Client: My target is a DUF2889 domain-containing protein from a Syntrophomonadaceae bacterium: MYEKYEKYTVHQIEPHIFEVSGEWKDDIHDLKTRILINIYTFKITAAEASGGGVPFEICHQGIGRIGDIIGANIGPGFSRIVRSKIMGPEGCTHLGELILGTVKAFIQAASRSMPDKKHEALYAARWDEWMSNYSDQCVYFSQADVSRAEIENAIIKGRQRS

My starting design is a 91-residue minibinder: DSKLVKLVRKFIKEAESLDEKEKEIAFYKAMKELRQMAKESDPKDVLKALKILMKYLIKNGNFWNIAVLQFYDDLADDSDDDFDDLDDLFN

Predicted structure:
């Protein structure tokens, strides 16, 4: 039997900085990443990795390559940067895959962000833009006259279930 | 220039006279309009418009909108294929 666990955690630690953590855990791997992303510049400003469990000693050399992605832009070409700097002959393919998953989780989590409601004009503009993204994505958002209050309440309720 | 590119260029021009809060509001309005126009548009035209917008945001560095990154990510699931277009961002 083979089991693999991936866990991603995303925190906004500054208005312009997101901290994203990733974990890949299976029977022979225990890899962790921590990446700081500046959302004003699209750049990674810090990156750390650790291997609590790796199958071969040489894999530690690959984990040490994580610093090579600092300064990289999130967006077009990022996966090629990871493949060339992290997954090449001097790197670790599993770390590279974890980094890509970590960044995807960042995009997914950050896309749910809303500005403070006290900034009414900004909040309304973001809400309208956010709704335009989801209008054809699922059975709920494809309905006419989707309720803002109902959606906001569902998000609060979902966070309380954990 | 496509309608999408014209919309992005109009936003960029208007943004030069706005403070940071007003820029962000105008940005979200432009993004909503872009998403609606994109439903009837060739994905290549949409990606081109988004790349122009990203080039502006990178150079001016004053705000980031996750909406651009999410929109781009949804369209460019195979990020490998966009490497040639990266050079266009800097030209």
């Amino acid at each position: 039997m083979y089991e693999k666990y991936e866990k991603y955690t995303v925190h906004q630690i500054e208005p312009h900085i997101f901290e994203v953590s990733g974990e890949w855990k299976d029977d022979i791997h225990d890899l962790k990443t921590r990446i700081l992303i500046n959302i004003y510049t699209f750049k990674i400003t810090a990156a750390e990795a650790s291997g609590g469990g790796v199958p071969f000693e040489i894999c530690h050399q690959g984990i040490g390559r994580i610093g090579d992605i600092i300064g990289a832009n999130i967006g077009p070409g990022f996966s090629r940067i990871v493949r060339s700097k992290i997954m090449g002959p001097e790197g670790c393919t599993h770390l590279g895959e974890l980094i890509l998953g970590t960044v995807k989780a960042f995009i997914q989590a950050a896309s749910r962000s809303m500005p403070d409601k006290k900034h009414e004009a900004l909040y309304a503009a973001r809400w309208d833009e956010w709704m335009s993204n989801y209008s054809d994505q699922c059975v709920y958002f494809s309905q006419a006259d989707v309720s803002r209050a109902e959606i906001e309440n569902a998000i609060i309720k979902g966070r309380q279930r954990s | 220039d496509s309608k999408l590119v014209k919309l992005v260029r109009k936003f960029i021009k208007e943004a030069e006279s706005l403070d940071e809060k007003e820029k962000e509001i105008a940005f979200y309005k432009a993004m909503k309009e872009l998403r609606q126009m994109a439903k009837e548009s060739d994905p290549k035209d949409v990606l081109k418009a988004l790349k122009i917008l990203m080039k502006y945001l990178i150079k001016n560095g004053n705000f980031w909108n996750i909406a651009v990154l999410q929109f781009y990510d949804d369209l460019a699931d195979d990020s490998d294929d966009d490497f040639d277009d990266l050079d266009d961002l800097f030209n």

Where does it sit?

Consultant: The structures and binding effects are all computed, not measured, and may be mistaken. Binder helix 2 lies along the target's Ala121 to Asp136, mixing packing with salt bridges. Binder helix 4 covers a largely hydrophobic patch that includes target Ile39, Ile74, Phe106 and Ile107.

Client: If the p.Lys32Asn+p.Gly61Leu variant were made, would it lose grip on the target?

Consultant: Yes, its predicted grip loosens, so the starting design stays. Binder Lys32 rests against target Asp128 and Glu129, which the shorter, neutral asparagine only grazes. Binder Leu61 finds no lasting partner. Losing a positive charge beside acids may hurt, but neither change is isolated.

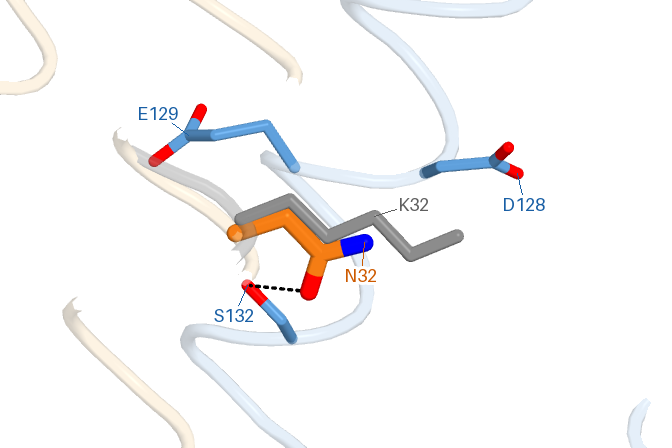
Binder p.Lys32Asn, old side chain gray and new orange, with target Asp128, Glu129 and Ser132 in blue. The close-ups each come from a single predicted structure, whose polar contacts are dashed; a bond that most other predictions lack is treated as absent in the text.

Client: How would you sort p.Ala67His: stronger binder, weaker binder, or no change?

Consultant: Stronger, by prediction, and it is carried forward. Binder Ala67 hardly reaches the target, whereas histidine settles against target Ser111 and Arg126, probably filling unused space. Binder Phe63 also picks up target Ile39.

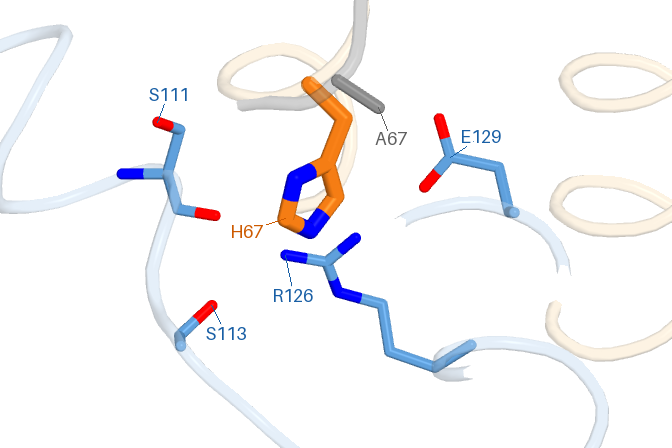
Binder p.Ala67His with target Ser111 and Arg126.

Client: If the binder carried p.His67Arg, would binding get stronger?

Consultant: No, it is predicted to weaken sharply, so histidine stays. Arginine hydrogen-bonds to the backbone of target Ser111 and forms a salt bridge with Glu129, but brings its positive charge close to target Arg126. That repulsion may outweigh the new bonds.

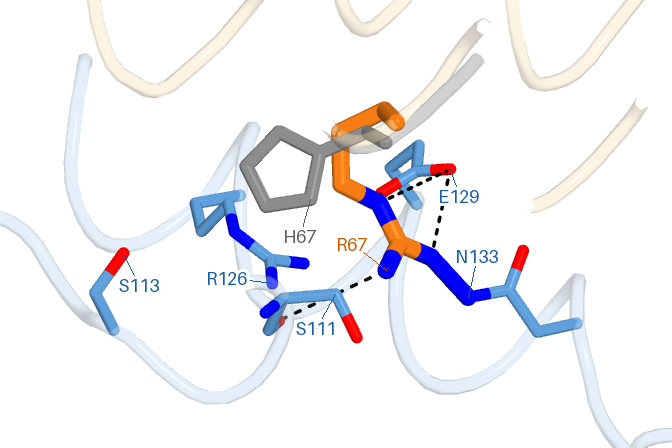
Binder p.His67Arg with target Ser111, Arg126 and Glu129.

Client: Is binding lost with p.Ile66Val?

Consultant: No, predicted binding is preserved, though the change is not kept. One carbon smaller, valine gives up target Phe106 but retains Phe42, Ala110 and Ser111, which apparently suffices.

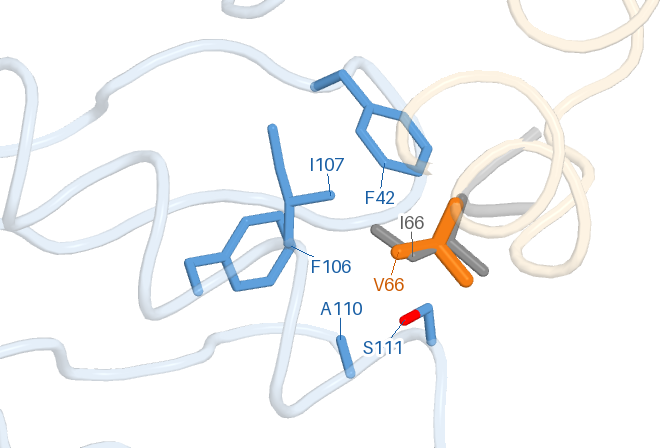
Binder p.Ile66Val with target Phe42, Phe106 and Ala110.

Client: Would p.Asp81Gln bind any differently from the best design so far?

Consultant: Yes, more weakly in the prediction, so it is dropped. Binder Asp81 hydrogen-bonds to the backbone of target Gly77, Phe78 and Ser79, while glutamine makes no lasting contact. A short carboxylate probably suits those backbone amides better.

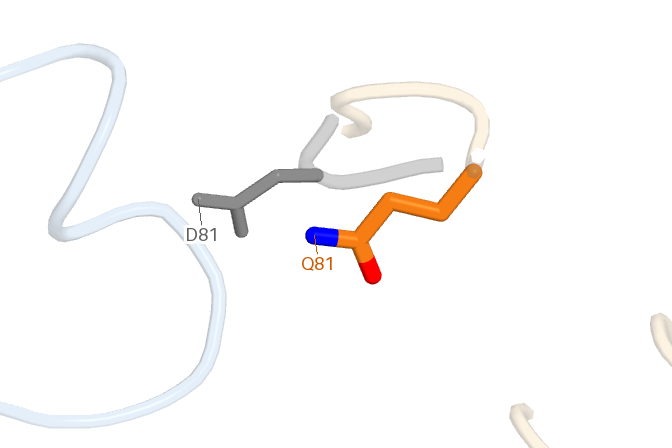
Binder p.Asp81Gln, with the old binder overlaid on the new pose.

Client: Would the p.Arg35Thr+p.Phe83Met variant lose its grip?

Consultant: Yes, its predicted grip loosens greatly, and it is set aside. Binder Arg35 forms a salt bridge with target Glu129 and a hydrogen bond with Asn133, while binder Phe83 lies against target Gly77, Arg80 and Ile81. The variant cannot be placed reliably, so its contacts are unknown. Threonine lacks arginine's reach and charge, but either change could contribute.

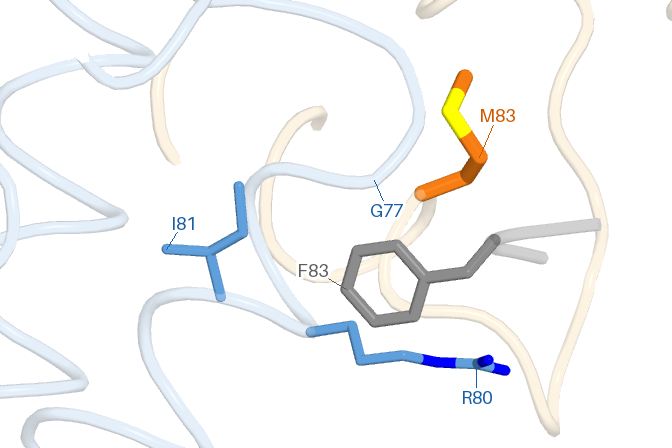
Binder p.Phe83Met, overlaid on the earlier pose, with target Gly77, Arg80 and Ile81.

Client: Which bin takes p.Ile25Val+p.Leu89Ala: stronger, weaker, or no change?

Consultant: No real change is predicted, and neither is kept. Binder Val25 loses target Ala121 but holds Leu122, and binder position 89 has no stable contact before or after. Both seem to tolerate trimming.

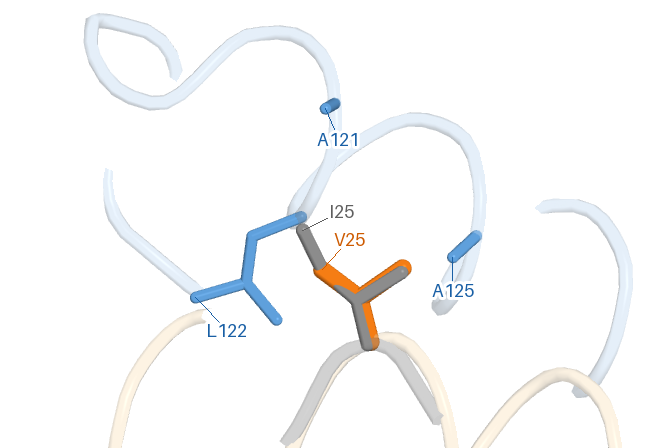
Binder p.Ile25Val with target Ala121 and Leu122.

Client: With p.Phe63Arg+p.Phe83Asp, would binding get stronger?

Consultant: Yes, predicted binding strengthens, and both join His67 in the best design so far. Binder Arg63 lies against target Ile39 and Tyr40 as phenylalanine does, and binder Ile66 gains target Ile39. Binder Asp83 gives up the ring's packing and just brushes target Gly77 and Arg83. An acid may suit that arginine-bearing stretch, but the credit cannot be divided.

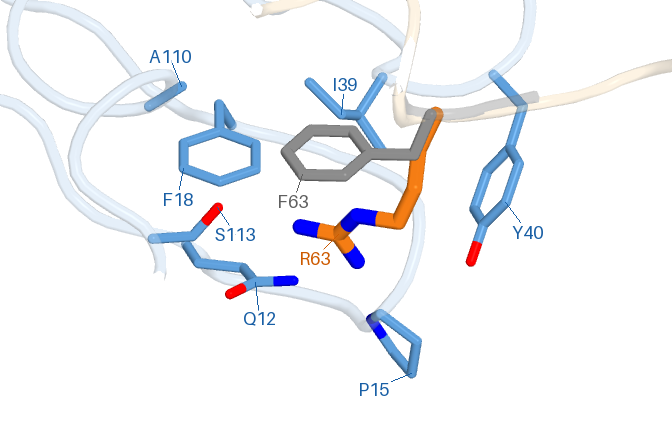
Binder p.Phe63Arg with target Ile39 and Tyr40.

Client: Is binding lost with p.Glu40Asn+p.Asp87Tyr?

Consultant: Yes, computed binding declines, so both are dropped. Binder position 40 has no stable contact either way. Unlike the aspartate, binder Tyr87 reaches target Gly77 and Ile81, and binder Asp84 gains a salt bridge with target Arg80, although binder Ile66 loses target Ile39. These contacts do not readily explain the decline.

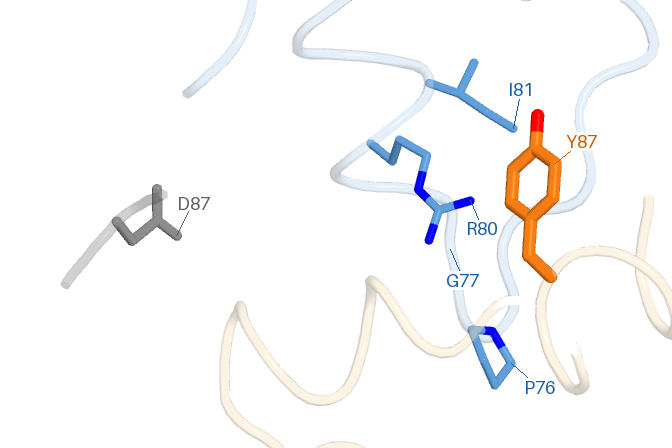
Binder p.Asp87Tyr with target Gly77 and Ile81, the old binder overlaid on the new pose.

Client: Would p.Gly61Phe+p.His67Asp bind any differently?

Consultant: Yes, far more weakly by prediction, and neither is kept. Binder Phe61 finds no partner. Binder Asp67 forms a salt bridge with target Arg126 but loses histidine's packing and its hydrogen bond to the backbone of target Ser111. Fit may matter more than charge pairing here, though the paired change clouds that.

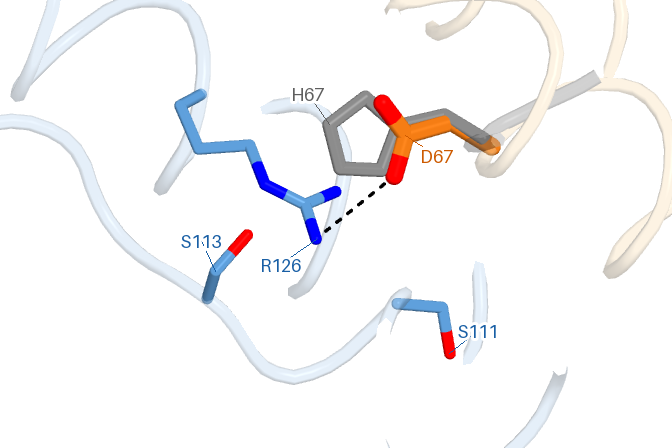
Binder p.His67Asp with target Ser111 and Arg126.

Client: If p.Met31His were made, would the grip loosen?

Consultant: Yes, the modelled grip loosens greatly, so methionine stays. Both residues lean on target Glu129, and histidine adds a hydrogen bond to it, but binder Arg35 loses its salt bridge to that glutamate. The new bond may displace a more valuable one.

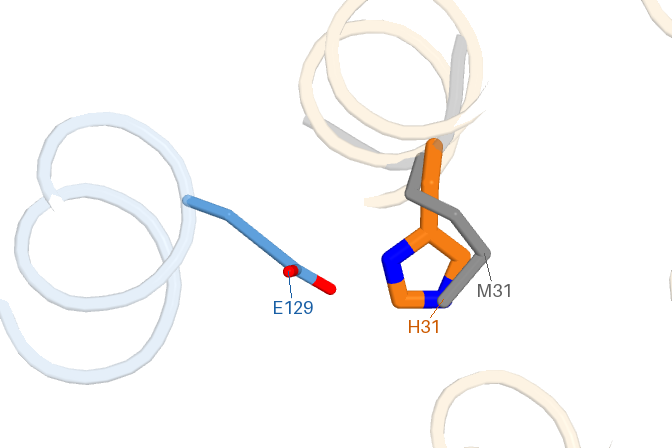
Binder p.Met31His with target Glu129.

Client: Sort p.Asn65Ala: stronger, weaker, or no change?

Consultant: Weaker, as predicted, so asparagine stays. Both residues touch target Phe42, and binder Ile58 gains contact with it too, leaving the loss unexplained.

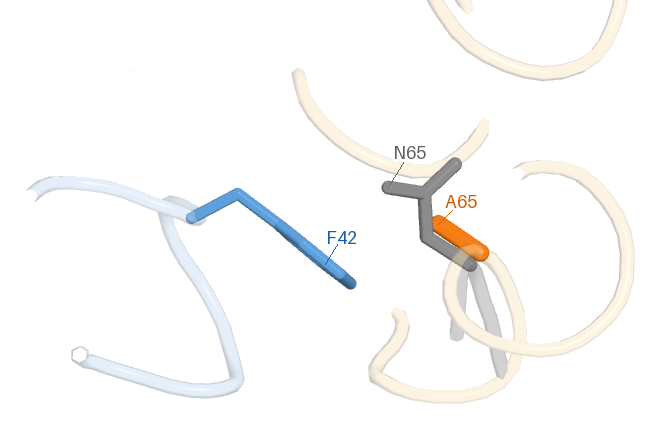
Binder p.Asn65Ala with target Phe42.

Client: If the binder carried p.Arg63Glu+p.Leu69Phe, would binding strengthen?

Consultant: No, it is expected to weaken greatly, and both are dropped. Binder Glu63 keeps target Ile39 and Tyr40 despite the reversed charge. Binder Phe69 keeps target Phe42 and Ile74 but trades Ile107 for Gly75, so the ring may fit less well than leucine.

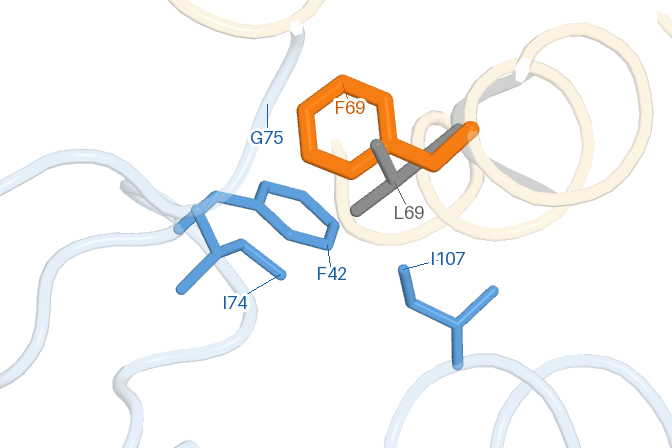
Binder p.Leu69Phe with target Phe42, Ile74, Gly75 and Ile107.

Client: Is binding lost with p.Leu69Phe+p.Asp87Asn?

Consultant: Yes, predicted binding declines, and neither is kept. Binder Phe69 makes the same trade, while binder position 87 has no stable contact either way. That casts suspicion on the phenylalanine, and suggests binder Glu63 adds to the previous variant's larger loss.

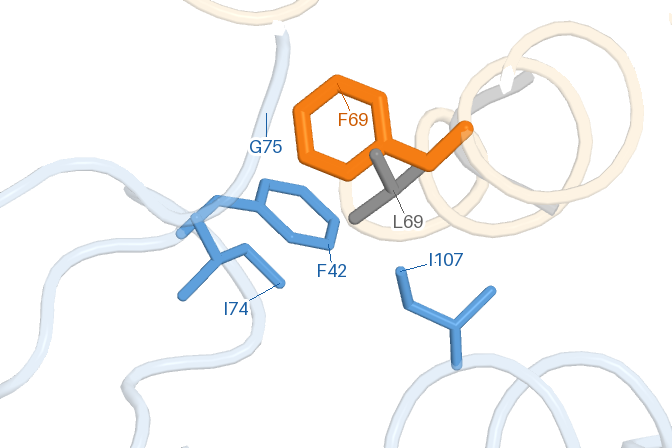
Binder p.Leu69Phe beside target Phe42, Ile74, Gly75 and Ile107.

Client: Would p.Tyr28Asp bind differently from the best design so far?

Consultant: Yes, far more weakly in the prediction, so it is dropped. Binder Tyr28 spreads across target Leu122, Ala125 and Arg126. No trustworthy arrangement emerges for the variant, but a small acid is probably a poor substitute for that broad ring.

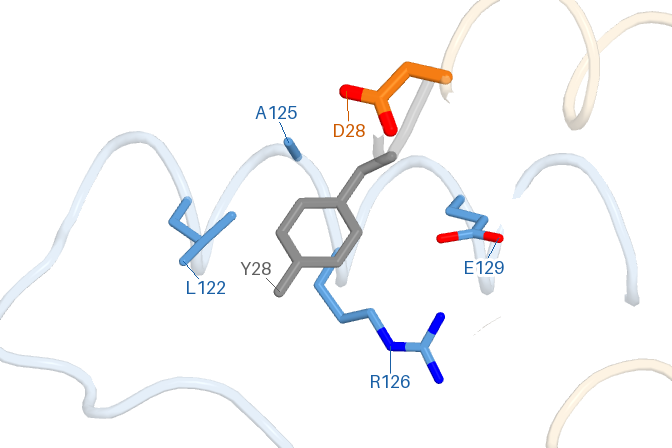
Binder p.Tyr28Asp with target Leu122, Ala125 and Arg126.

Client: Would the p.Asp84Gln+p.Leu86Trp variant lose grip?

Consultant: Yes, its predicted grip loosens greatly, and it is set aside. Neither original residue holds the target steadily. Binder Gln84 skims target Arg80 and binder Trp86 meets target Pro76, while binder Leu69 loses target Ile74. Added bulk at the edge may disturb the central packing.

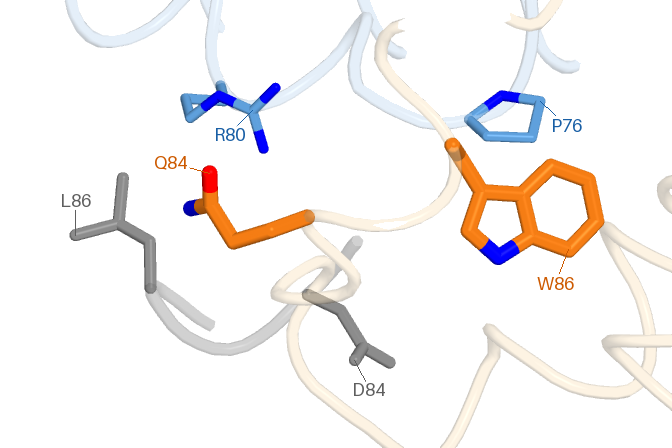
Binder p.Asp84Gln+p.Leu86Trp with target Pro76 and Arg80, the old binder overlaid on the new pose.

Client: Where does p.Tyr28Met fall: stronger, weaker, or no change?

Consultant: Weaker, by prediction, so tyrosine stays. Methionine keeps target Ala125 and Arg126 but misses Leu122, and binder Asp73 loses its salt bridge with target Lys104. A flexible hydrophobic chain seems to replace the ring better than aspartate does, yet only partly.

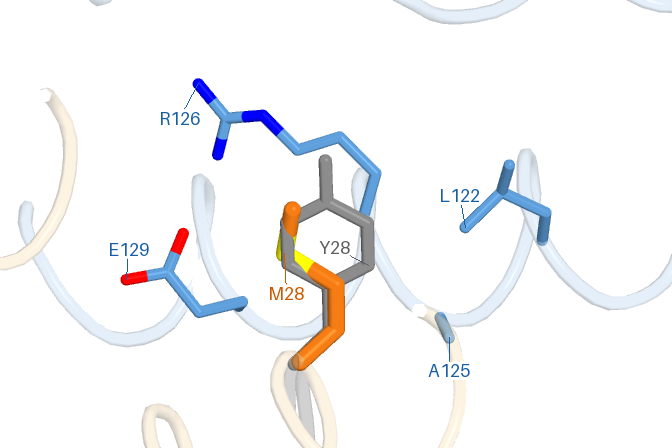
Binder p.Tyr28Met with target Leu122, Ala125 and Arg126.

Client: With p.Ile66Val+p.Asp82Lys, would binding get stronger?

Consultant: No, predicted binding stays about the same, and neither is kept. Binder Val66 again gives up target Phe106. Binder position 82 only skims the target with either charge, which may be why reversal is tolerated.

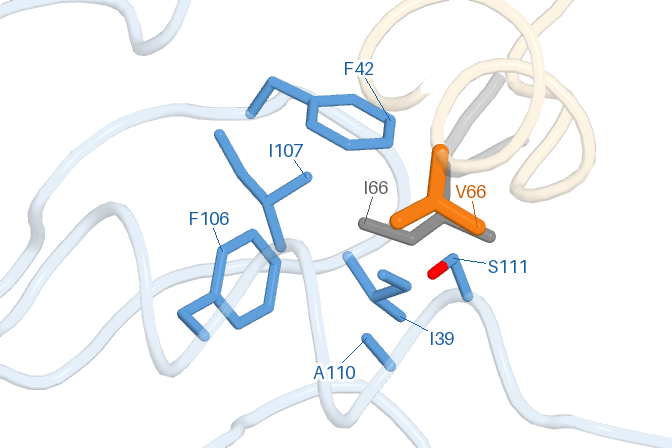
Binder p.Ile66Val with target Ile39, Phe42 and Phe106.

Client: Which design is best overall?

Consultant: The one carrying p.Phe63Arg+p.Ala67His+p.Phe83Asp, predicted to bind far better than the start: DSKLVKLVRKFIKEAESLDEKEKEIAFYKAMKELRQMAKESDPKDVLKALKILMKYLIKNGNRWNIHVLQFYDDLADDSDDDDDDLDDLFN

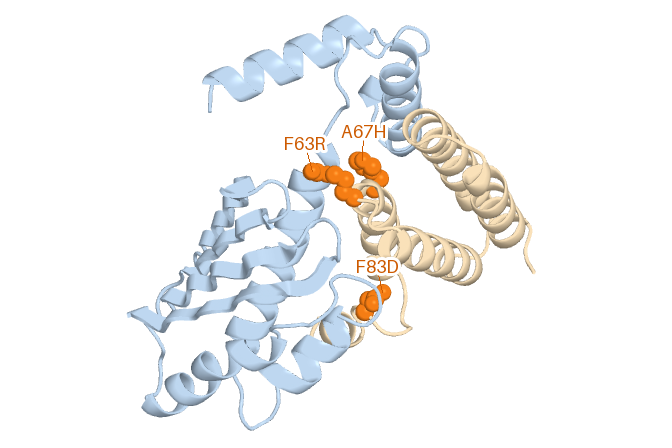
The final complex, target pale blue and binder pale orange, with side chains that differ from the start as orange spheres.

Client: What does this target want from a binder?

Consultant: On binder helix 4, the predictions favor aliphatic side chains over the hydrophobic patch: isoleucine or valine at 66, and probably leucine at 69. They favor histidine at 67, against target Ser111 and Arg126, and asparagine over alanine at binder position 65.

On binder helix 2, they favor the broad ring of Tyr28, with Met31, Lys32 and Arg35 gathered around target Glu129. Binder Asp81 supplies a short acid for the target's backbone, and binder Arg63 and Asp83 are favored as a pair.

They argue against arginine or aspartate at binder position 67, histidine at 31, removing the ring at 28, and possibly bulky aromatics at 86 and 87. A new hydrogen bond or salt bridge is no assurance of stronger predicted binding when it costs existing contacts or brings like charges together.